# Fitting a nanobody to an ATP synthase delta/epsilon subunit

A binder at this site had to deal with two kinds of chemistry at once: strands rich in leucine, alanine and valine, with one phenylalanine, and adjoining loops bearing hydroxyl groups and charges of both signs. The target was an ATP synthase F1 complex delta/epsilon subunit N-terminal domain-containing protein from Actinomycetaceae, possibly represented by just one domain.

Target sequence: MALQVSIVSRQAELFRGEATHVAIPTVTGSLGILPGRQPLLAAMQAGTVDLTLVGGGTRSIDVDEGFASVDEDEVTIVVDRQIGDQSE

Starting nanobody: QVQLVESGGGLVQAGGSLRLSCAASGSGISIEIMGWYRQAPGKQRDFLAVISRSGLIDYADSVKGRFTISRDNAKNTAYLQMNSLKVEDTAVYYCAAVDASDPSRLYWGQGTQVTVSS

This is the structural model for those sequences.
Amino acid sequence: MALQVSIVSRQAELFRGEATHVAIPTVTGSLGILPGRQPLLAAMQAGTVDLTLVGGGTRSIDVDEGFASVDEDEVTIVVDRQIGDQSE
Amino acid sequence: QVQLVESGGGLVQAGGSLRLSCAASGSGISIEIMGWYRQAPGKQRDFLAVISRSGLIDYADSVKGRFTISRDNAKNTAYLQMNSLKVEDTAVYYCAAVDASDPSRLYWGQGTQVTVSS
Repeated sequence: MALQVSIVSRQAELFRGEATHVAIPTVTGSLGILPGRQPLLAAMQAGTVDLTLVGGGTRSIDVDEGFASVDEDEVTIVVDRQIGDQSE
Repeated sequence: QVQLVESGGGLVQAGGSLRLSCAASGSGISIEIMGWYRQAPGKQRDFLAVISRSGLIDYADSVKGRFTISRDNAKNTAYLQMNSLKVEDTAVYYCAAVDASDPSRLYWGQGTQVTVSS
């Protein structure tokens, strides 16, 4: 099973691909998302989205504030932005 | 904690429009995210739309172009304008919200029935 992940800012798509795990930064800490999760809507603070990719490997993307929406193994992360410009 | 009250549901003919409202209340609340879901009989609850306090918006593909989410931050109220309604849109529509005190906890309203007749 895999998550279909899209991470977008107001200006650009930051990531699109498949992952087996996604960790998102909330104010209470990192929240992990696995395939088969019930619908979720979470507020994000600035921090790092950590992805474990299908086929192995990892990806980390630094983001500003936003939200994550999970439904039917579709993970959509929408952020205000600022982060990608800093090469984190 | 957070209480959500939906309104605006009802019976409408196919092709028609409805506007749903969801008012959030509670002591010391600061609503970061408000969204709409729906559930038809015998089906899983489906995501429809979400809006952040700063105006970031996302829609499910199935309703993009027909539904519009908005919010009034001063009133802690979200709206869902539903146009070009189809019989397939018949469902109980639920408001959901995330409060700043626990940004991963999702609060739910009791739901409002929308019935679209052909």

All structures and binding outcomes here were computational estimates, and none was measured. Each candidate was made from the current lead, at first the starting nanobody, by mutating its binding loops, CDR1, CDR2 and CDR3.

## 1. Position 33

Changing isoleucine 33 to methionine in CDR1 was expected to reduce affinity. A branched side chain gave way to a longer, more flexible one, but neither version could be placed reliably on the target, so contacts offered no explanation. Isoleucine stayed.

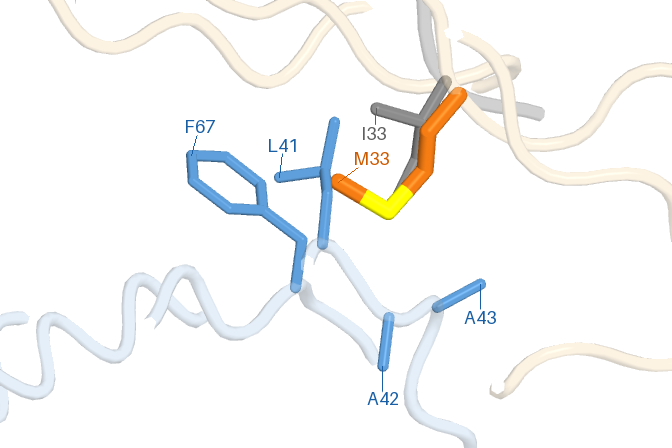
Isoleucine 33 to methionine, with the old side chain gray, the new one orange, and target Leu41, Ala42, Ala43 and Phe67 blue. The close-ups each come from a single predicted structure, whose polar contacts are dashed; some don't hold up in repeat predictions, and the text doesn't count them.

## 2. Position 103

In CDR3, proline 103 to leucine was also expected to reduce affinity and was dropped. Leucine added bulk and removed proline's restraint on the backbone. With the binding geometry uncertain before and after, neither effect could be tied to the loss.

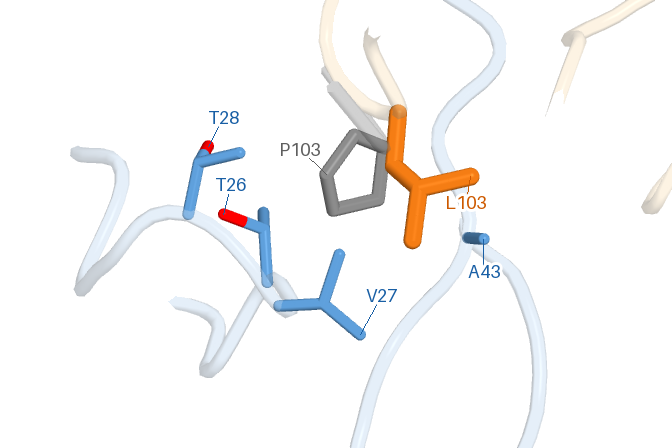
Proline 103 to leucine beside target Thr26, Val27, Thr28 and Ala43.

## 3. Position 106

Reduced affinity was predicted for leucine 106 to tyrosine in CDR3. The candidate, now bearing an aromatic ring and a hydroxyl, still lacked a dependable orientation on the target. The starting nanobody remained the current lead.

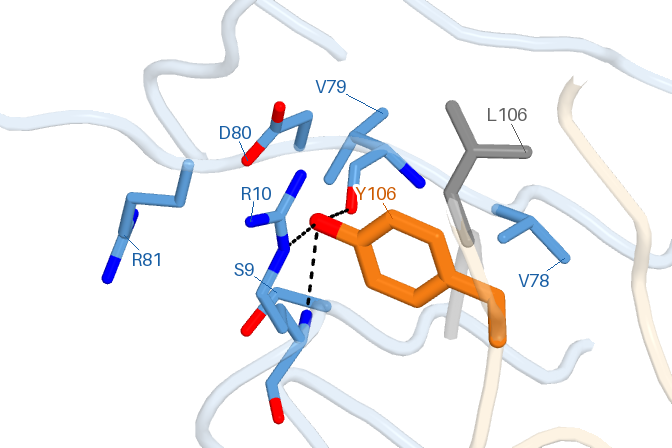
Leucine 106 to tyrosine near target Arg10, Val78, Val79 and Asp80, with the old binder overlaid on the new pose.

## 4. Position 58

Aspartate 58 to glutamate, in CDR2, was expected to reduce affinity. The mutation kept the negative charge and extended it by one methylene group. Neither acid gave a complex clear enough to interpret, and the candidate was set aside.

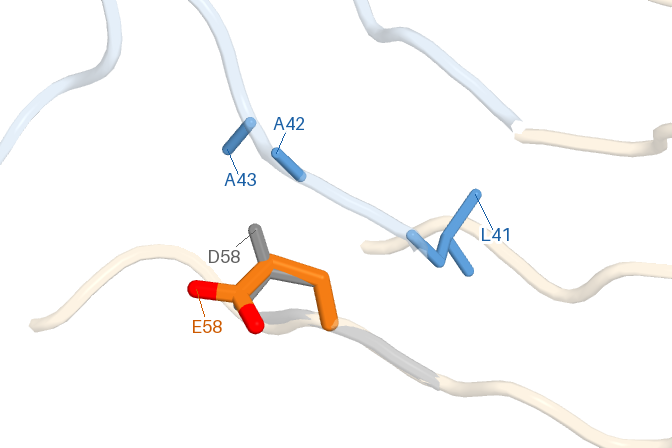
Aspartate 58 to glutamate near target Leu41, Ala42 and Ala43, with the old binder overlaid on the new pose.

## 5. Position 56

Mutating leucine 56 to tryptophan in CDR2 lowered the expected affinity, so leucine was retained. The nanobody's placement remained unresolved with the large indole ring, leaving the cause unknown.

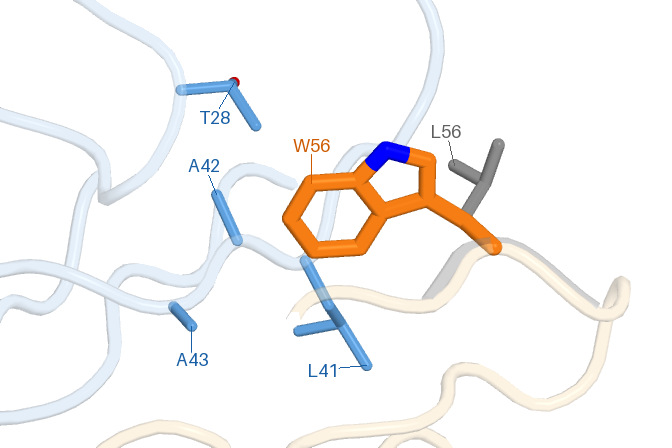
Leucine 56 to tryptophan near target Thr28, Leu41, Ala42 and Ala43, with the old binder overlaid on the new pose.

## 6. Position 58

Aspartate 58 to leucine in CDR2 was expected to enhance affinity greatly, and this candidate became the current lead. For the first time the model gave a well-defined complex, in which binder Leu58 rested against target Phe67 and Thr76.

Burying a carboxylate beside a phenyl ring means stripping away its water with little in return. A medium-sized aliphatic side chain plausibly avoided that cost while fitting the nonpolar surface available.

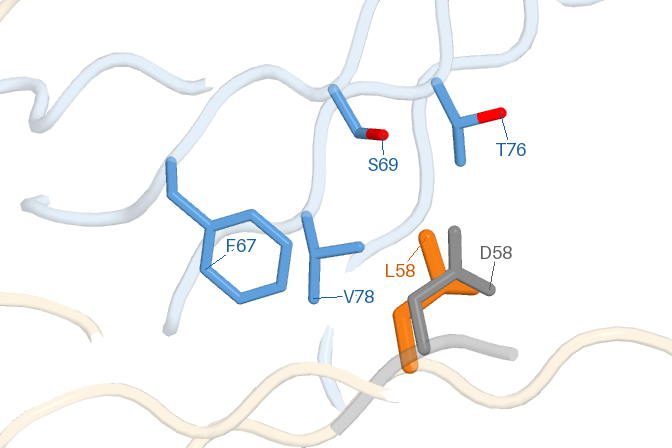
Aspartate 58 to leucine beside target Phe67, Ser69, Thr76 and Val78.

## 7. Positions 57 and 58

Together, isoleucine 57 to valine and leucine 58 to glutamine in CDR2 were expected to reduce affinity sharply. In the current lead, Ile57 only grazed target Phe67 and Val78, whereas Leu58 lay against target Phe67 and Thr76. The candidate could no longer be placed with confidence. A polar amide at position 58 seemed the likelier cause, though this pair alone could not establish that. Neither mutation was kept.

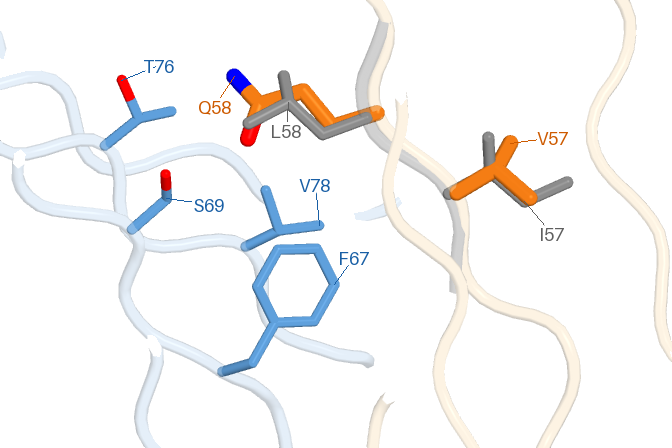
Leucine 58 to glutamine and isoleucine 57 to valine, overlaid on the earlier pose near target Phe67, Ser69, Thr76 and Val78.

## 8. Positions 28 and 58

Glycine 28 to serine in CDR1, combined with leucine 58 to glutamate in CDR2, brought a large drop in expected affinity and was discarded. Binder Gly28 had made no consistent contact, while Leu58 had covered target Phe67 and Thr76. The defined binding geometry was lost. Returning a charge to that patch was a reasonable explanation, although an effect of serine on CDR1 could not be excluded.

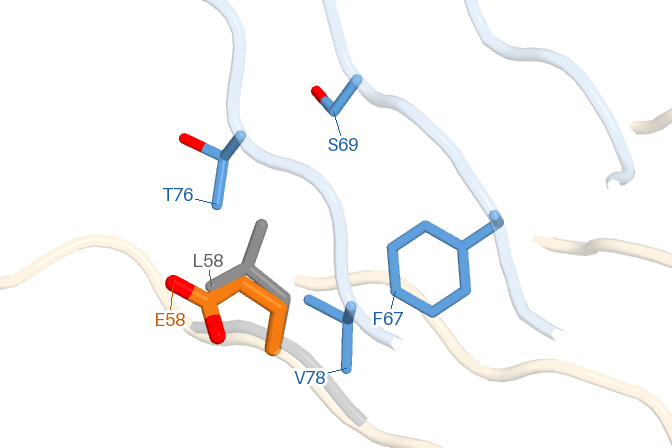
Leucine 58 to glutamate, overlaid on the earlier pose near target Phe67, Ser69, Thr76 and Val78.

## 9. Position 56

On its own, leucine 56 to alanine in CDR2 was expected to reduce affinity greatly. Binder Leu56 had reached across target Phe67, Val78 and Val79 in the strands and Arg10 and Asp80 in the loops. With alanine, no reliable complex emerged. A lone methyl group probably could not fill the space that leucine had fitted, and leucine stayed.

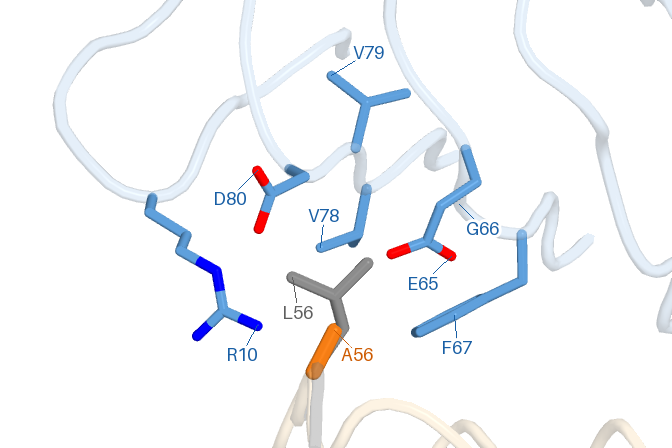
Leucine 56 to alanine, overlaid on the earlier pose near target Arg10, Phe67, Val78, Val79 and Asp80.

## 10. Positions 55 and 104

Much lower affinity was predicted for glycine 55 to glutamine in CDR2 with serine 104 to proline in CDR3. Binder Gly55 had brushed target Arg10, and binder Ser104 had skimmed target Leu31, Leu40, Leu41 and Ala42. The candidate docked differently, its Gln55 without a stable partner and its Pro104 against target Val8 and Val78. Removing glycine or adding proline restricts a backbone, so either could have reshaped a loop. Both were rejected.

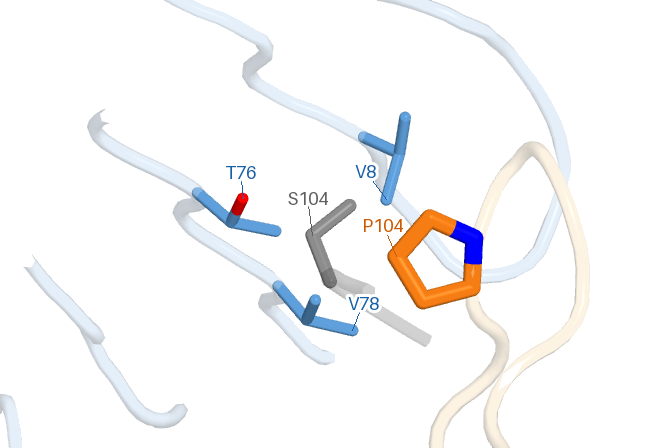
Serine 104 to proline near target Val8, Thr76 and Val78, with the old binder overlaid on the new pose.

## 11. Position 106

Leucine 106 to tryptophan in CDR3 was expected to reduce affinity substantially and was not adopted. Leucine had leaned on target Leu41. Tryptophan kept that contact, extended to target Pro39 and Leu40, and formed a hydrogen bond to the backbone of target Leu41. These contacts did not explain the loss, and showed that a residue could touch more of the target while the design fared worse.

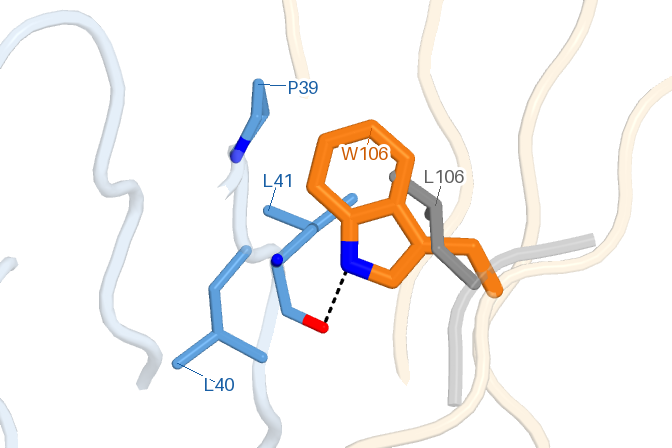
Leucine 106 to tryptophan beside target Pro39, Leu40 and Leu41.

## 12. Position 33

Enhanced affinity was expected from isoleucine 33 to leucine in CDR1. Isoleucine had contacted target Leu41, Ala43 and Phe67, and leucine preserved these while adding target Ala42. Because the two residues are isomers, the benefit probably came from shape, with the branch point one carbon farther from the backbone. The candidate, carrying Leu33 and Leu58, became the current lead.

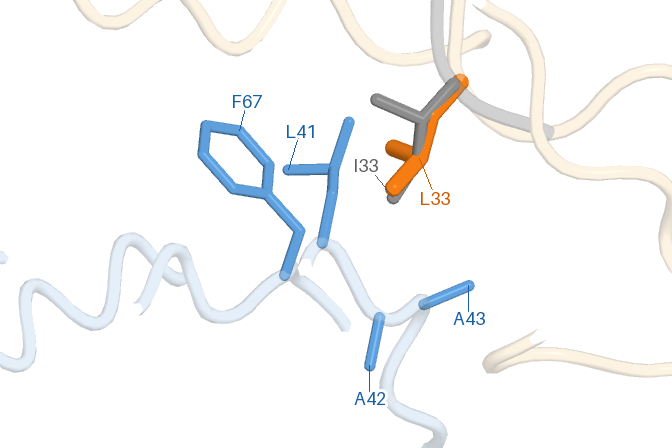
Isoleucine 33 to leucine beside target Leu41, Ala42, Ala43 and Phe67.

## 13. Positions 98 and 104

The CDR3 pair of valine 98 to isoleucine and serine 104 to threonine was expected to enhance affinity, and both entered the current lead. Binder Ile98 met target Leu41, as valine had. Binder Thr104 settled against target Leu40 and Ala42, which serine had touched only lightly.

Elsewhere, binder Ser54 gained a hydrogen bond to target Arg10, while binder Glu32, Leu33 and Leu106 lost their packing against target Ala43, Ala42 and Leu41, respectively. One extra carbon at each mutated position may have improved the overall fit, but neither mutation could be credited separately.

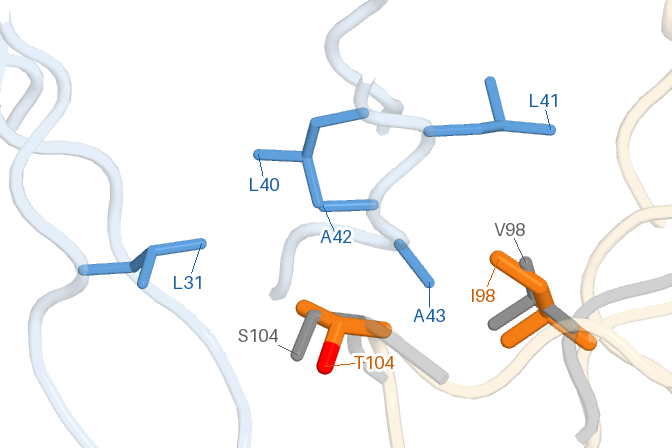
Serine 104 to threonine and valine 98 to isoleucine beside target Leu31, Leu40, Leu41, Ala42 and Ala43.

## 14. Position 58

A steep reduction in affinity was predicted for leucine 58 to phenylalanine in CDR2. The ring retained leucine's contacts with target Phe67 and Thr76 and also reached target Ser69, so no missing contact accounted for the result. The larger, flat side chain may have fitted less comfortably. Hydrophobicity alone appeared insufficient here, and leucine was kept.

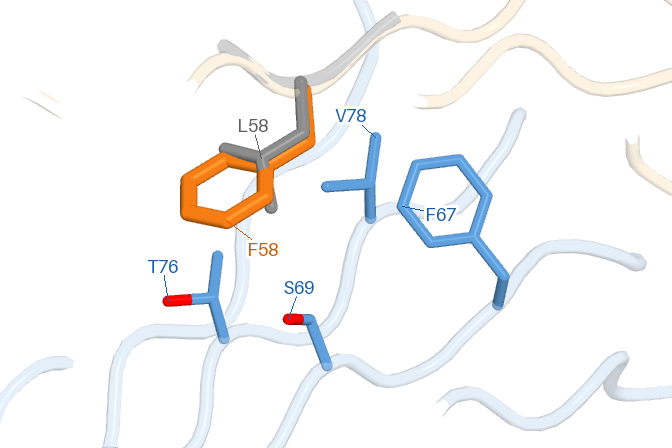
Leucine 58 to phenylalanine beside target Phe67, Ser69, Thr76 and Val78.

## 15. Position 103

Proline 103 to tryptophan in CDR3 was expected to reduce affinity severely. Binder Pro103 had nestled against target Thr26, Val27, Thr28 and Ala43, sharing a backbone-to-backbone hydrogen bond with that alanine. The candidate had no trustworthy placement and was dropped. Proline's compact ring probably suited the space and held the backbone in position for that bond.

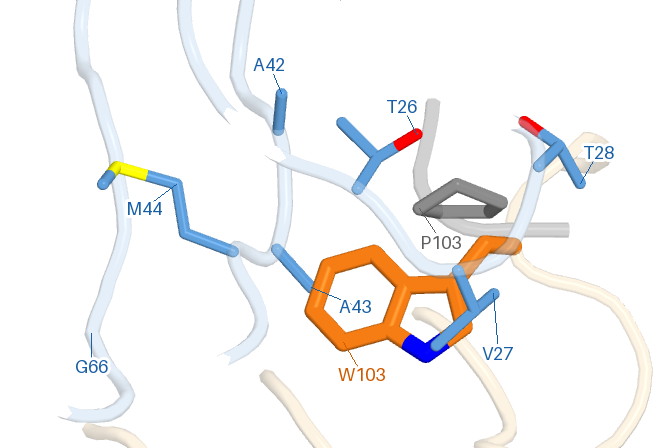
Proline 103 to tryptophan, overlaid on the earlier pose near target Thr26, Val27, Thr28 and Ala43.

## 16. Positions 56 and 103

With leucine 56 to asparagine in CDR2 and proline 103 to arginine in CDR3, expected affinity fell far below that of the current lead. The nanobody shifted to another orientation. Its residue 56 left the patch around target Phe67 and Val78 for target Leu41, and its residue 103 abandoned target Thr26 to Thr28 and Ala43 for packing and a salt bridge with target Glu74. The new charge pair apparently did not compensate for the lost contacts. The mutations' individual effects were unresolved, and neither was retained.

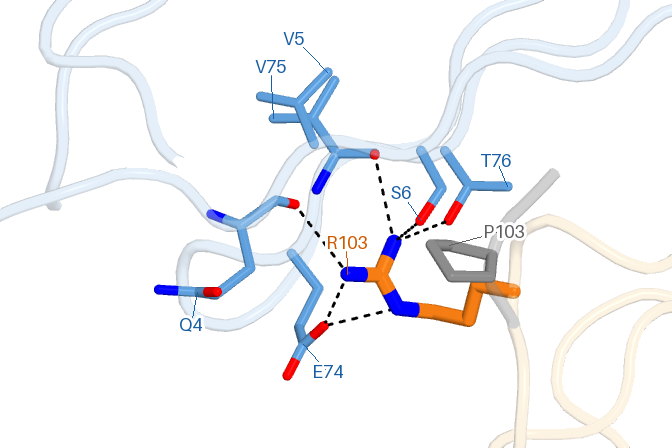
Proline 103 to arginine near target Gln4, Ser6, Glu74 and Thr76, with the old binder overlaid on the new pose.

## 17. Positions 104 and 106

Threonine 104 to lysine and leucine 106 to isoleucine, both in CDR3, were jointly expected to reduce affinity. Where binder Thr104 had fitted against target Leu40 and Ala42, lysine made only glancing contact with those residues and target Leu31 and Leu41. Binder residue 106 grazed target Leu41 in either form, and binder Glu32 regained contact with target Ala43. Looser packing at position 104 was a plausible but unproven cause. The current lead stood.

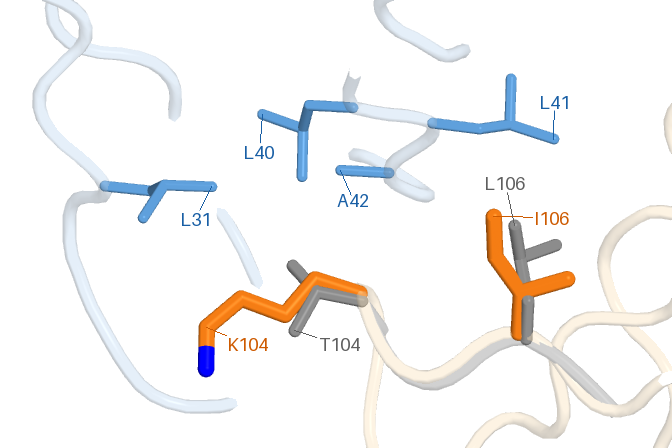
Threonine 104 to lysine and leucine 106 to isoleucine beside target Leu31, Leu40, Leu41 and Ala42.

## 18. Position 57

Isoleucine 57 to valine in CDR2 was expected to leave affinity essentially unchanged, and isoleucine was kept. Both side chains only brushed target Phe67 and Val78, so the missing carbon seemed to matter little. Although obtained in a later lead, this result pointed to glutamine 58 as the main liability in candidate 7.

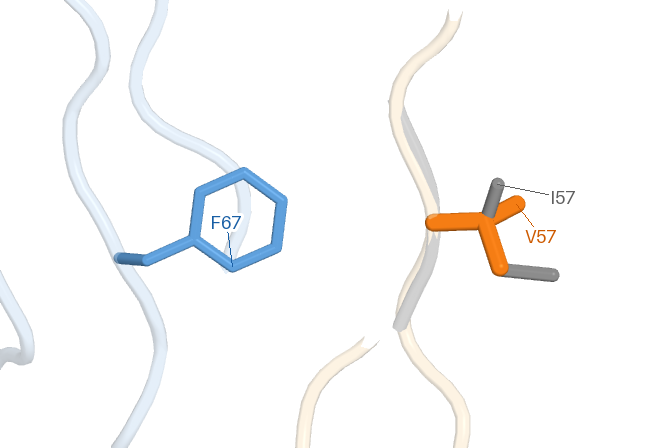
Isoleucine 57 to valine beside target Phe67.

## The resulting design

Candidate 13 was the best overall: QVQLVESGGGLVQAGGSLRLSCAASGSGISIELMGWYRQAPGKQRDFLAVISRSGLILYADSVKGRFTISRDNAKNTAYLQMNSLKVEDTAVYYCAAIDASDPTRLYWGQGTQVTVSS

It carried isoleucine 33 to leucine, aspartate 58 to leucine, valine 98 to isoleucine and serine 104 to threonine. Its interface was modelled with confidence, and its predicted affinity was far above that of the starting nanobody.

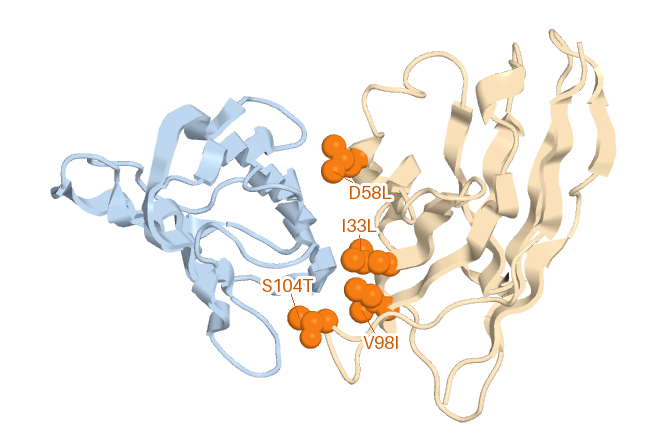
The whole final complex, with the target pale blue, the binder pale orange and the side chains that differ from the start as orange spheres.

## What the predictions favored

The predictions favored closely fitted aliphatic side chains around target Leu41 and Phe67. Binder Leu33 and Val50 bridged those residues, with binder Ile98 adding contact to the first and Ser52 to the second. The clearest preference was for leucine at binder position 58, against target Phe67 and Thr76, where designs bearing an acid, an amide or an aromatic ring fared much worse. Leucine was also preferred at binder position 56, spanning the target's strands and loops, while binder Ser54 supplied hydrogen bonding to target Arg10.

In CDR3, the favored arrangement was proline at position 103, hydrogen-bonded through its backbone to target Ala43, and a compact threonine at 104 against target Leu40 and Ala42, although threonine's benefit was seen only alongside Ile98. Binder position 57 tolerated valine.

The predictions argued against charge or polarity at binder position 58, shortening Leu56, replacing Pro103, and introducing aromatic bulk at 56, 58, 103 or 106, even where the larger side chain reached more of the target.